Student: The target is a carrier domain-containing protein from Alphaproteobacteria: MASDKGEAEITAWCVAHLAKGLRRPAEKIDPQAKFTRLGVDSAMAVYLVAELEEWLGRELAPELAFEYPTIATLARHLAGEPD

The starting antibody Fv is: VH: QVQLVQSGAEVKKPGSSVKVSCKASGGTLSEIVIGWVRQAPGQGLEWVGSVIPVFDRANYARKFQGRVTITADKSSNIAYMELTSLRFEDTAVYYCARVIILKAEKGPGEFSAVLDVWGQGTTVTVSS VL: QSALTQPPSASGSPGQSVTISCTGTYNDIRYLDYFSWYQQHAGKVPKLMIFENSKRPSGVPDRFSGSKSGNTASLTVSGLQAEDEADYYCSSYDRKKLQLVFGGGTKLTVL

The two are predicted to dock like this:
């Protein structure tokens, strides 16, 4: 129930959220790029995980942003994790 | 180099509100996290809360929940802290500061946070 | 009250070493893994002196050193100088709540 979002949906959400927050076109947010190349520093990445926690309705460790340092790898991990 | 410049001193009556500004220069507010710390006369530093401008989100210390609103205006590069229902004990210097998350390479917990750049402080006096 | 306990004062003579302690009073040490220290001269803004328990920012003299044992952090000021007279605050980060915590502060007097 809490993890019923798929990898594609999580990826799209992260892209849209960062595009809005950084005021960039969504096509400039490469989900395969490391967060640092997107201009997303460690603080921003930690808080992105906190935003995901709220949206997904499940508890997430903030350290996930360092273990999975791209939108693509983070989204795959979150979609594959059993609830 | 990021610098934070705060609005000037305020004298307020009990029950009123104050809104302190914190203007960033040498950097873009949408790319940083701003924390707020206060210090009552002769007392220590006290965490108030933070704003994460990229996500338009704030986190508040439990003590201030319900009375404080922390916001950011990315277009003007100004963060704000508003404290309502002022009491005499809210008399303090209010600081804004940049929050830096530090990833530990191999330590327990993997990250910590510090305040590396501080505004000059805004004195708020609550007096009848 | 603060979740981090510091002695309210400390003192030493020029050239001596002084150690200021900071002890976590919270039950769950997992949230107090890394300590930082701030120096505040009277009427001035705080300045970061130590981060990650023992690291110094650029420009902070190596006579300022930090350590941690269990839930107690220590700041040692060696070769004490008159300009070291200030208030010193320890701090840690609650990684679960994403909020900073400060100790009550220690006034260091140089005699």
């Amino acid at each position: 129930m809490a993890s019923d979002k798929g990898e594609a949906e999580i990826t799209a959400w992260c892209v849209a959220h960062l595009a809005k927050g950084l005021r960039r076109p969504a096509e400039k947010i490469d989900p395969q790029a490391k967060f640092t190349r997107l201009g997303v520093d460690s603080a921003m990445a930690v808080y992105l995980v906190a935003e995901l926690e709220e949206w997904l309705g499940r508890e997430l460790a903030p350290e996930l942003a360092f273990e999975y340092p791209t939108i693509a790898t983070l989204a795959r991990h979150l979609a594959g994790e059993p609830d | 180099q990021v610098q934070l410049v705060q609005s000037g001193a305020e004298v307020k009556k009990p029950g009123s509100s104050v809104k302190v500004s914190c203007k960033a220069s040498g950097g873009t507010l949408s790319e940083i996290v701003i924390g707020w710390v206060r210090q009552a006369p002769g007392q220590g530093l006290e965490w108030v809360g933070s704003v994460i401008p990229v996500f338009d989100r704030a986190n508040y210390a439990r003590k201030f929940q319900g009375r404080v609103t922390i916001t950011a205006d990315k277009s003007s590069n100004i963060a704000y802290m508003e404290l309502t229902s002022l009491r005499f004990e809210d008399t303090a210097v209010y600081y804004c500061a940049r929050v830096i998350i530090l990833k530990a390479e191999k330590g327990p917990g993997e990250f910590s946070a510090v305040l590396d750049v501080w505004g000059q402080g805004t004195t708020v006096t609550v007096s009848s | 009250q603060s979740a981090l306990t510091q002695p309210p004062s400390a003192s030493g003579s020029p050239g001596q070493s002084v150690t200021i302690s900071c002890t976590g009073t919270y039950n769950d040490i997992r949230y107090l893994d890394y300590f930082s220290w701030y120096q505040q001269h009277a009427g001035k803004v705080p300045k970061l002196m130590i981060f990650e328990n023992s690291k110094r920012p650029s420009g902070v003299p190596d006579r300022f050193s930090g350590s941690k044992s269990g839930n107690t952090a220590s700041l040692t000021v060696s070769g004490l100088q008159a300009e070291d007279e200030a208030d010193y605050y320890c701090s840690s980060y609650d990684r679960k709540k994403l909020q900073l915590v400060f100790g009550g502060g220690t006034k260091l007097t140089v005699l």

Tutor: Every structure and outcome here is a model's prediction, untested by experiment.

Student: With each chain numbered sequentially, the first trial is heavy E31K+I100Q+K103P+E110L. Heavy Glu31 rests on target Met44, heavy Lys103 on target Phe66, and heavy Glu110 grazes target Glu63, while heavy Ile100 has no steady contact. What happens to predicted binding?

Tutor: It likely falls steeply, and no reliable pose emerges. Proline could distort CDR-H3, but the mutations come together, so none can be singled out. The starting design remains our reference.

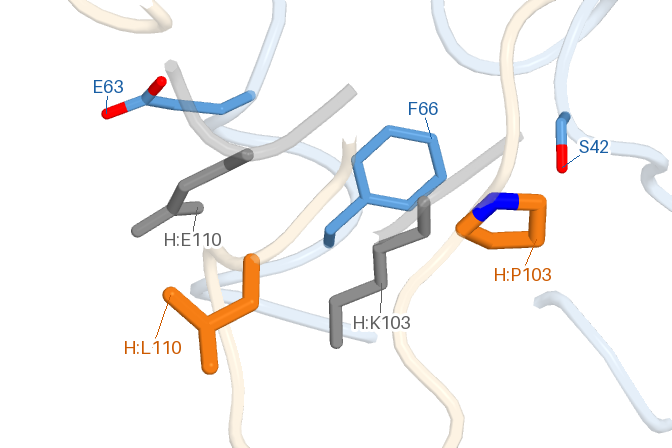
Heavy K103P and E110L near target Ser42, Glu63 and Phe66, with old side chains gray, new ones orange and target residues blue. Each close-up shows one of several predicted models, with close polar atoms joined by dashes; a bond that most other predictions lack is treated as absent in the text.

Student: Take heavy S30H+R57N+K103V+F111K. Heavy Ser30 brushes target Met44, heavy Arg57 forms salt bridges with target Glu51 and Glu54, and heavy Lys103 meets target Phe66. Heavy Phe111 lies against target Val46, Pro62, Glu63 and Phe66. Does the variant bind more or less avidly?

Tutor: Much less avidly, the model suggests, and its placement is uncertain. Giving up the salt bridges and putting a charge on a largely nonpolar patch are both plausible costs.

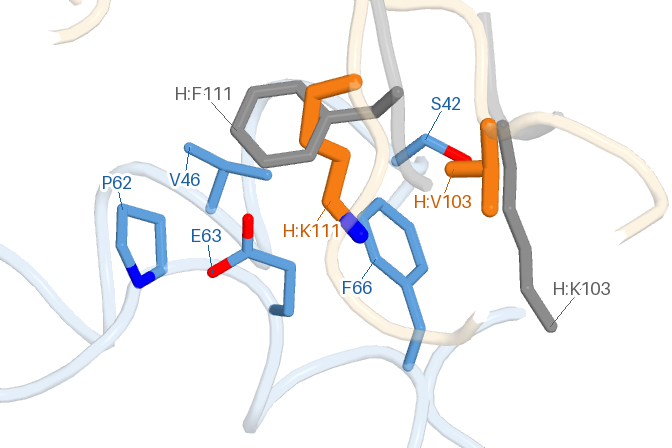
Heavy F111K and K103V, overlaid on the earlier pose, near target Val46, Pro62, Glu63 and Phe66.

Student: Heavy R57F+G109S+F111D with light Y93G also replaces heavy Arg57 and Phe111. Heavy Gly109 barely reaches target Glu63, and light Tyr93 skims target Tyr47. Is this deleterious?

Tutor: Yes, severely so in the prediction, which settles on no pose. Aspartate would replace a well-packed ring with a negative charge beside target Glu63, though the other mutations may contribute.

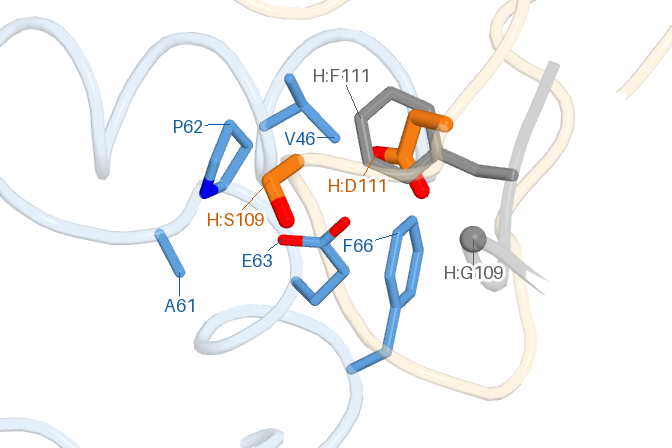
Heavy F111D and G109S, overlaid on the earlier pose, near target Val46, Pro62, Glu63 and Phe66.

Student: In CDR-H3, heavy Glu110 just touches target Glu63. Is heavy E110L alone worse at binding than the reference?

Tutor: No, it is predicted to be far better, and becomes the reference. The leucine still only grazes target Glu63, so the benefit may come from removing repulsion between acids. Heavy Ile101 also gains target Val46, and heavy Arg57 shifts its packing from target Glu51 to Ala50. The first trial evidently hid a helpful mutation.

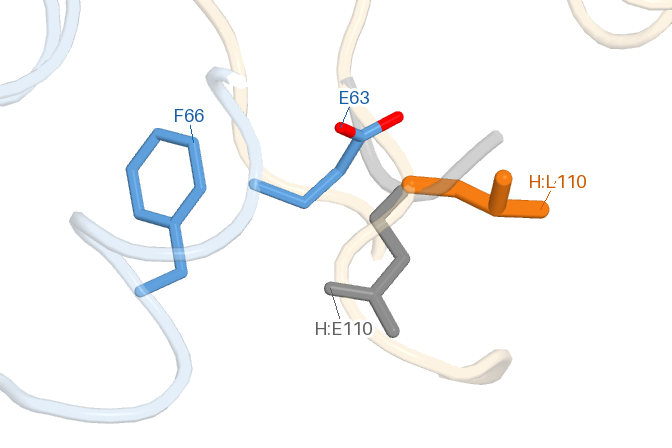
Heavy E110L near target Glu63 and Phe66.

Student: Assume heavy S30R is introduced in CDR-H1, where the serine lightly touches target Gly21 and Met44. Is binding predicted to drop?

Tutor: Yes, sharply. The arginine hydrogen-bonds to the backbone of target Gly21 but lies against the like-charged target Arg23. Heavy Glu31 loses target Met44 and heavy Ile101 loses target Val46, although heavy Phe55 gains target Met44. In these surroundings, the new bond apparently fails to cover the costs.

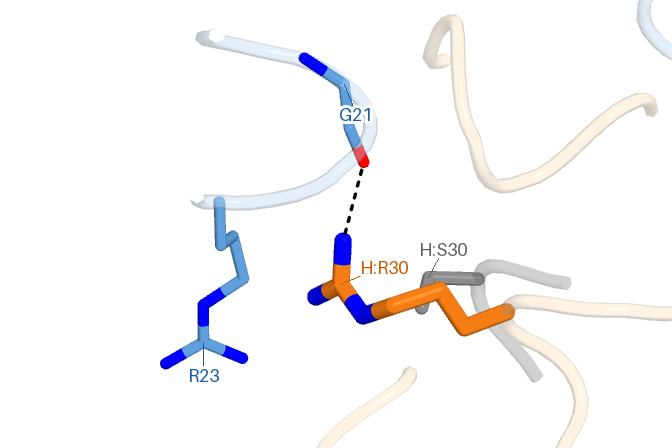
Heavy S30R near target Gly21 and Arg23.

Student: What happens to binding with heavy S30R+E31N+I52F+G109N? Besides that serine, it replaces heavy Glu31 on target Met44, heavy Ile52 on target Tyr47, and heavy Gly109, which skims target Glu63 and Phe66.

Tutor: It likely goes up, and the whole set enters the reference. Heavy Phe52 spans target Ala43, Met44 and Tyr47, heavy Asn109 meets target Phe66, and heavy Asn31 grazes target Asp41. Heavy Arg30 bonds to the backbone of target Lys20 and Gly21, still beside Arg23. Fuller nonpolar packing may explain the gain, but no mutation earns individual credit, and the arginine may simply be tolerated here.

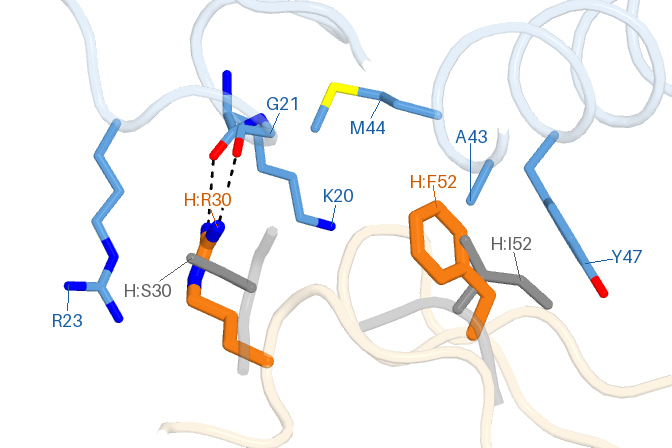
Heavy S30R and I52F near target Lys20, Gly21, Arg23, Ala43, Met44 and Tyr47.

Student: Heavy Phe55, in CDR-H2, sits among target His17, Met44, Tyr47, Leu48 and Glu51. After heavy F55V, is binding more or less avid?

Tutor: Far less avid, by prediction, with no dependable pose. Valine is hydrophobic too, but probably too short to fill the space between these helical residues.

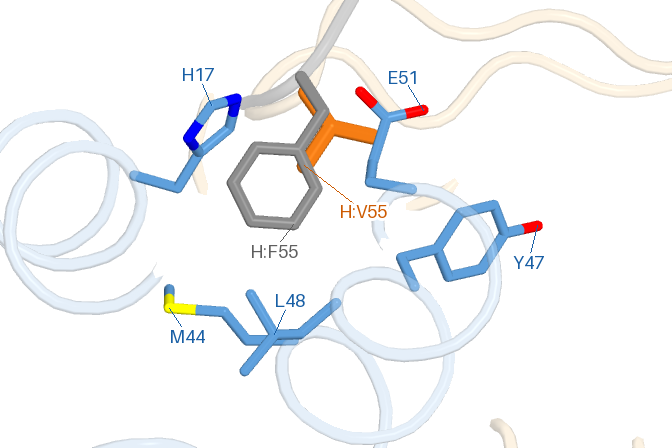
Heavy F55V, overlaid on the earlier pose, near target His17, Met44, Tyr47, Leu48 and Glu51.

Student: Heavy F55D+D56N+N59Y with light R95V changes that ring as well. Heavy Asp56 has no steady partner, heavy Asn59 brushes target Tyr47, and light Arg95 forms a salt bridge with target Glu63. Is the combination deleterious?

Tutor: Yes, the predicted loss is large, and the model cannot place the antibody confidently. Losing the ring could suffice, judging by the valine variant. An acid near target Glu51 and the missing salt bridge may add to it.

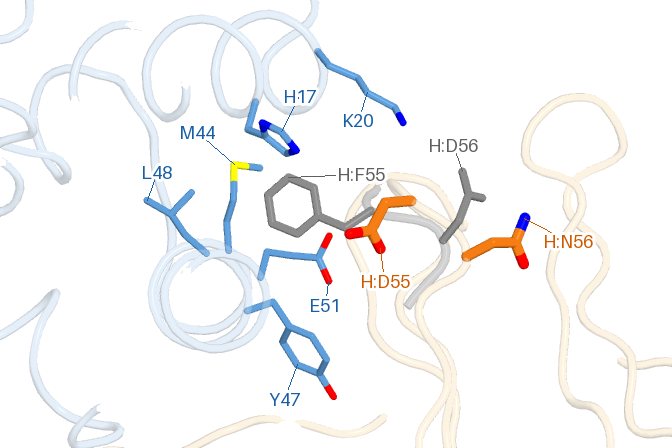
Heavy F55D and D56N, overlaid on the earlier pose, near target His17, Met44, Tyr47, Leu48 and Glu51.

Student: Heavy Asn31 makes only glancing contact with target Asp41. Is heavy N31V worse than the reference?

Tutor: Yes, it is computed to be far worse. The valine has no steady target contact, but so small a change in contacts does not explain so large a drop.

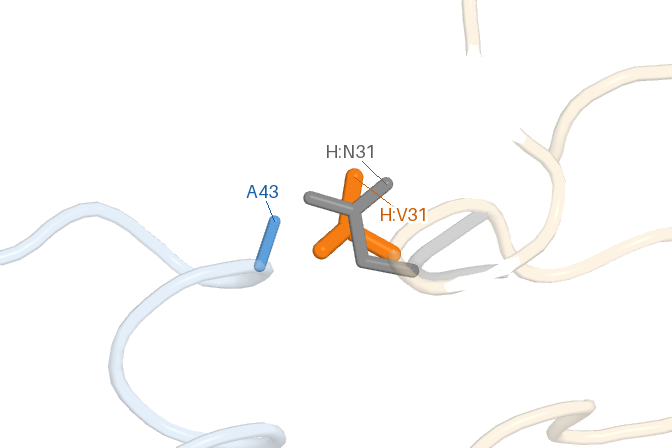
Heavy N31V near target Ala43, with the old binder overlaid on the new pose.

Student: Assume light L98I in CDR-L3, where the leucine lies against target Val46 and Tyr47. Is binding predicted to drop?

Tutor: Yes, it is predicted to drop. Isoleucine keeps target Tyr47 but loses Val46, which heavy Ile101 picks up. Branching nearer the backbone may suit this spot less well.

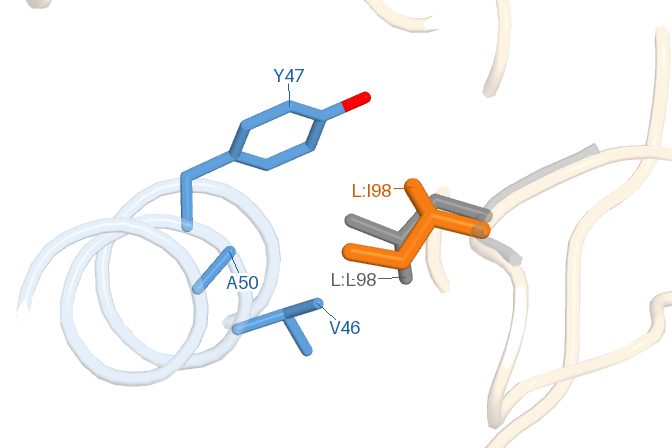
Light L98I near target Val46, Tyr47 and Ala50.

Student: Consider heavy N59S+N109D+L110F+F111Y. Heavy Asn59 skims target Tyr47, heavy Asn109 rests on target Phe66, heavy Leu110 on target Glu63, and heavy Phe111 on target Val46, Pro62, Glu63 and Phe66. What happens to binding?

Tutor: It likely plunges, leaving no trustworthy pose. The aspartate brings negative charge toward target Glu63 and Glu67, and the tyrosine adds a hydroxyl at a snug site. Either might hurt, but neither is tried alone.

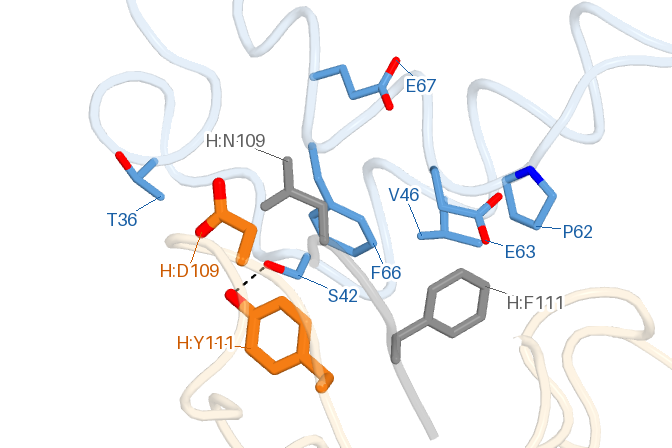
Heavy F111Y and N109D near target Val46, Pro62, Glu63, Phe66 and Glu67.

Student: Heavy Val54, in CDR-H2, contacts target Gly21 and Met44. After heavy V54F, is binding more or less avid?

Tutor: More avid, the model suggests, so this becomes the reference. The ring keeps those contacts and reaches target Leu18 and Leu22, while heavy Asn31 gains target Met44. Glycine's lack of a side chain probably leaves room for it. The added packing seems to outweigh heavy Arg30 losing its bond to target Gly21 and heavy Phe55 losing target His17.

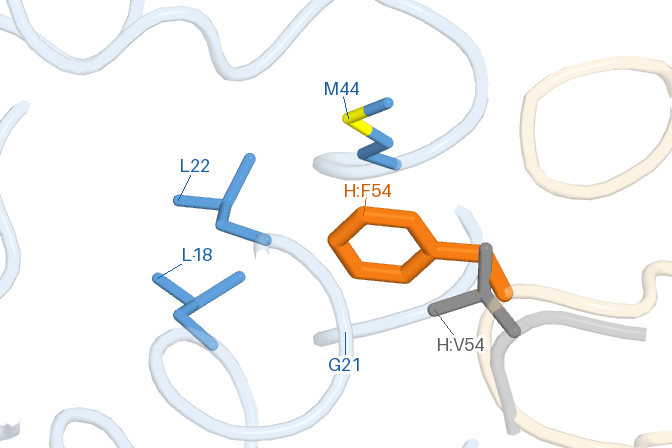
Heavy V54F near target Leu18, Gly21, Leu22 and Met44.

Student: Heavy Lys103, in CDR-H3, leans on target Phe66. Is heavy K103M deleterious?

Tutor: No, it is predicted to be neutral, and the reference keeps lysine. Methionine meets the same ring, suggesting that the long nonpolar stem matters more than the charge.

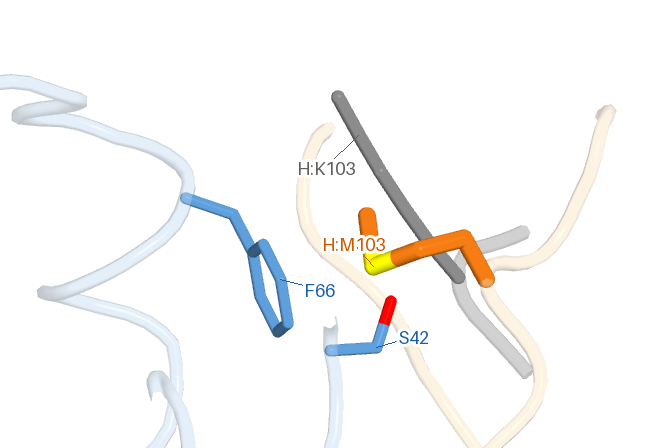
Heavy K103M near target Ser42 and Phe66.

Student: Now take heavy F55V+R57H+L110I+F111H. Heavy Phe55 contacts target Met44, Tyr47, Leu48 and Glu51. Heavy Arg57 lies on target Tyr47, bonds to the Ala50 backbone and pairs with Glu51 and Glu54. Heavy Leu110 grazes target Glu63, and heavy Phe111 covers the patch around target Pro62. Is this worse than the reference?

Tutor: Yes, far worse in the model, with no convincing pose. Heavy F55V was already damaging alone. The histidines would probably weaken the salt bridges and nonpolar packing too, though their share is unknown.

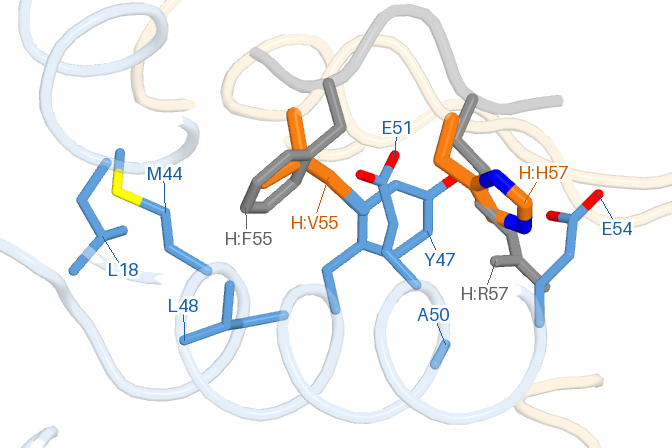
Heavy F55V and R57H, overlaid near none other than the target residues Met44, Tyr47, Leu48, Ala50, Glu51 and Glu54.

Student: Assume heavy F55L, replacing the ring that touches target Met44, Tyr47, Leu48 and Glu51. Is binding predicted to drop?

Tutor: Yes, though less drastically than with valine. Leucine keeps target Tyr47 and reaches His17, but loses Met44, Leu48 and Glu51. Heavy Phe111 also loses target Glu63. Leucine seems to fill only part of the space the ring occupies.

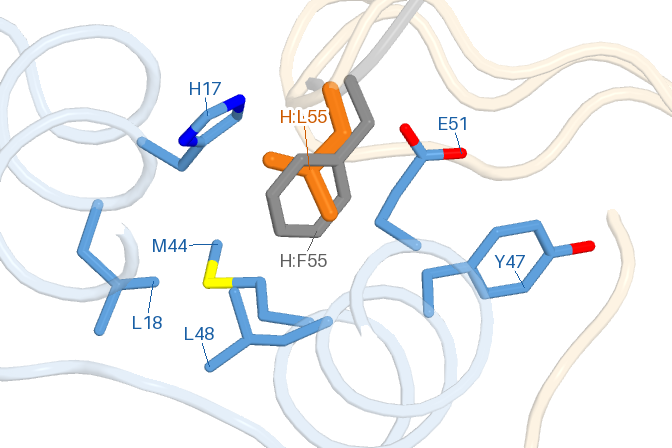
Heavy F55L near target His17, Leu18, Met44, Tyr47, Leu48 and Glu51.

Student: Light Tyr93, in CDR-L3, barely reaches target Tyr47. What happens to binding with light Y93L?

Tutor: It likely stays put, and the tyrosine is retained. Leucine makes no steady contact, while light Tyr31 picks up target Pro62 and light Leu98 regains target Val46. The original ring apparently contributes little directly.

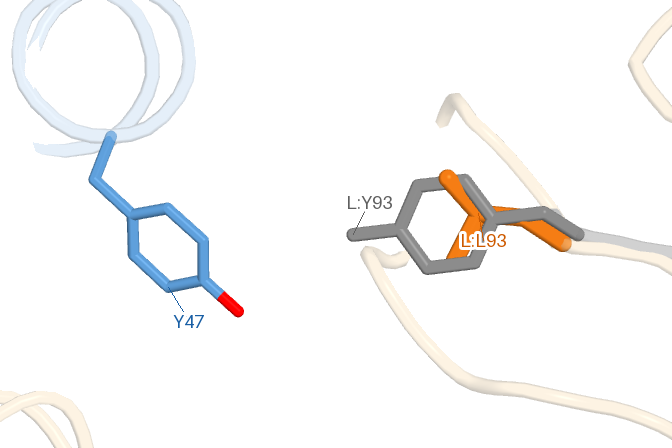
Light Y93L near target Tyr47.

Student: Light Lys96, in the same loop, forms a salt bridge with target Glu53 and a hydrogen bond to the backbone of target Leu60. After light K96N, is binding more or less avid?

Tutor: Apparently neither; predicted binding looks unchanged, so the reference stands. Asparagine gives up both interactions and only brushes target Pro62. Perhaps they are exposed enough for water to replace them cheaply.

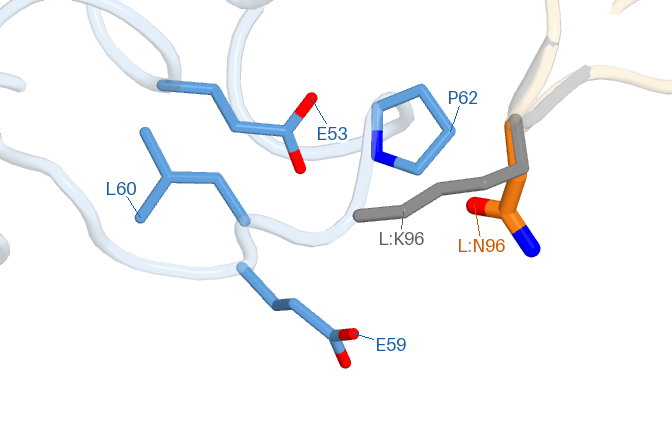
Light K96N near target Glu53, Glu59, Leu60 and Pro62.

Student: Is light K96M deleterious, given the same lysine's links to target Glu53 and Leu60?

Tutor: No, it is predicted to be neutral and is not adopted. Methionine rests on target Glu59 and Pro62 instead. With polar and nonpolar replacements both tolerated, the charge seems dispensable.

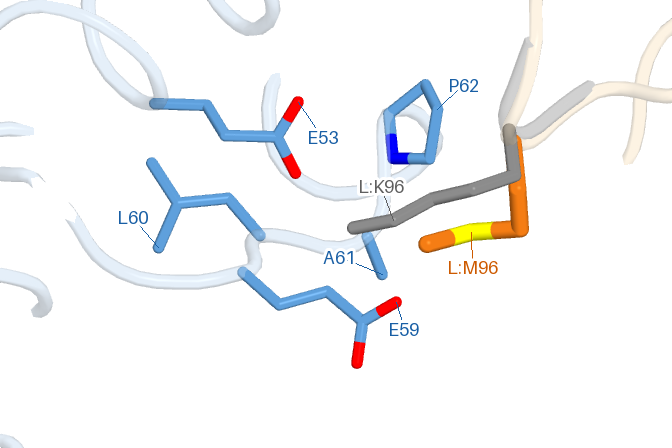
Light K96M near target Glu53, Glu59, Leu60, Ala61 and Pro62.

Student: Which design comes out best overall?

Tutor: The one carrying heavy S30R+E31N+I52F+V54F+G109N+E110L. It has a confidently modelled interface and is predicted to bind far better than the start: VH: QVQLVQSGAEVKKPGSSVKVSCKASGGTLRNIVIGWVRQAPGQGLEWVGSVFPFFDRANYARKFQGRVTITADKSSNIAYMELTSLRFEDTAVYYCARVIILKAEKGPNLFSAVLDVWGQGTTVTVSS VL: QSALTQPPSASGSPGQSVTISCTGTYNDIRYLDYFSWYQQHAGKVPKLMIFENSKRPSGVPDRFSGSKSGNTASLTVSGLQAEDEADYYCSSYDRKKLQLVFGGGTKLTVL

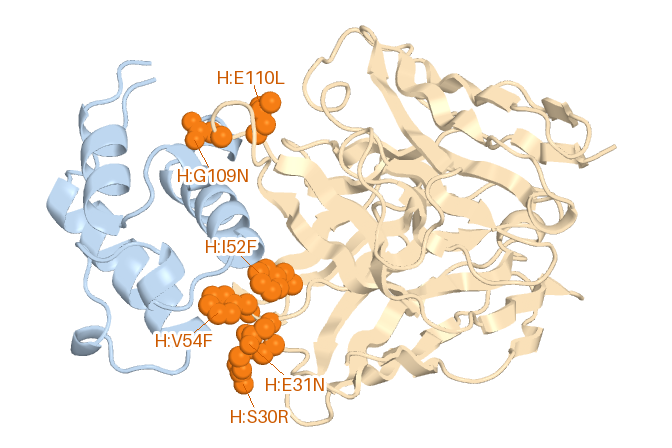
The final complex, with the target pale blue, the binder pale orange and side chains that differ from the start as orange spheres.

Student: What does this target want from a binder?

Tutor: The predictions favor broad aromatic coverage of its helices. Heavy Phe52, Phe54 and Phe55 surround target Met44, extending to Leu18 and Leu22 on one side and Tyr47 and Leu48 on the other. The evidence for a large ring is clearest at heavy 54 and 55.

They also favor keeping heavy Phe111 against target Val46, Pro62 and Phe66, with heavy Arg57 facing target Glu51 and Glu54 and light Arg95 facing target Glu63. Those residues are only changed in combinations, so their individual importance is less certain. Near target Glu63, uncharged leucine at heavy 110 is strongly preferred to glutamate. Asparagine is favored over valine at heavy 31, and leucine over isoleucine at light 98, while heavy 103, light 93 and light 96 allow some latitude.

The predictions argue against shrinking heavy Phe55, placing acids beside the target's glutamates, or adding arginine at heavy 30, next to target Arg23, without other changes.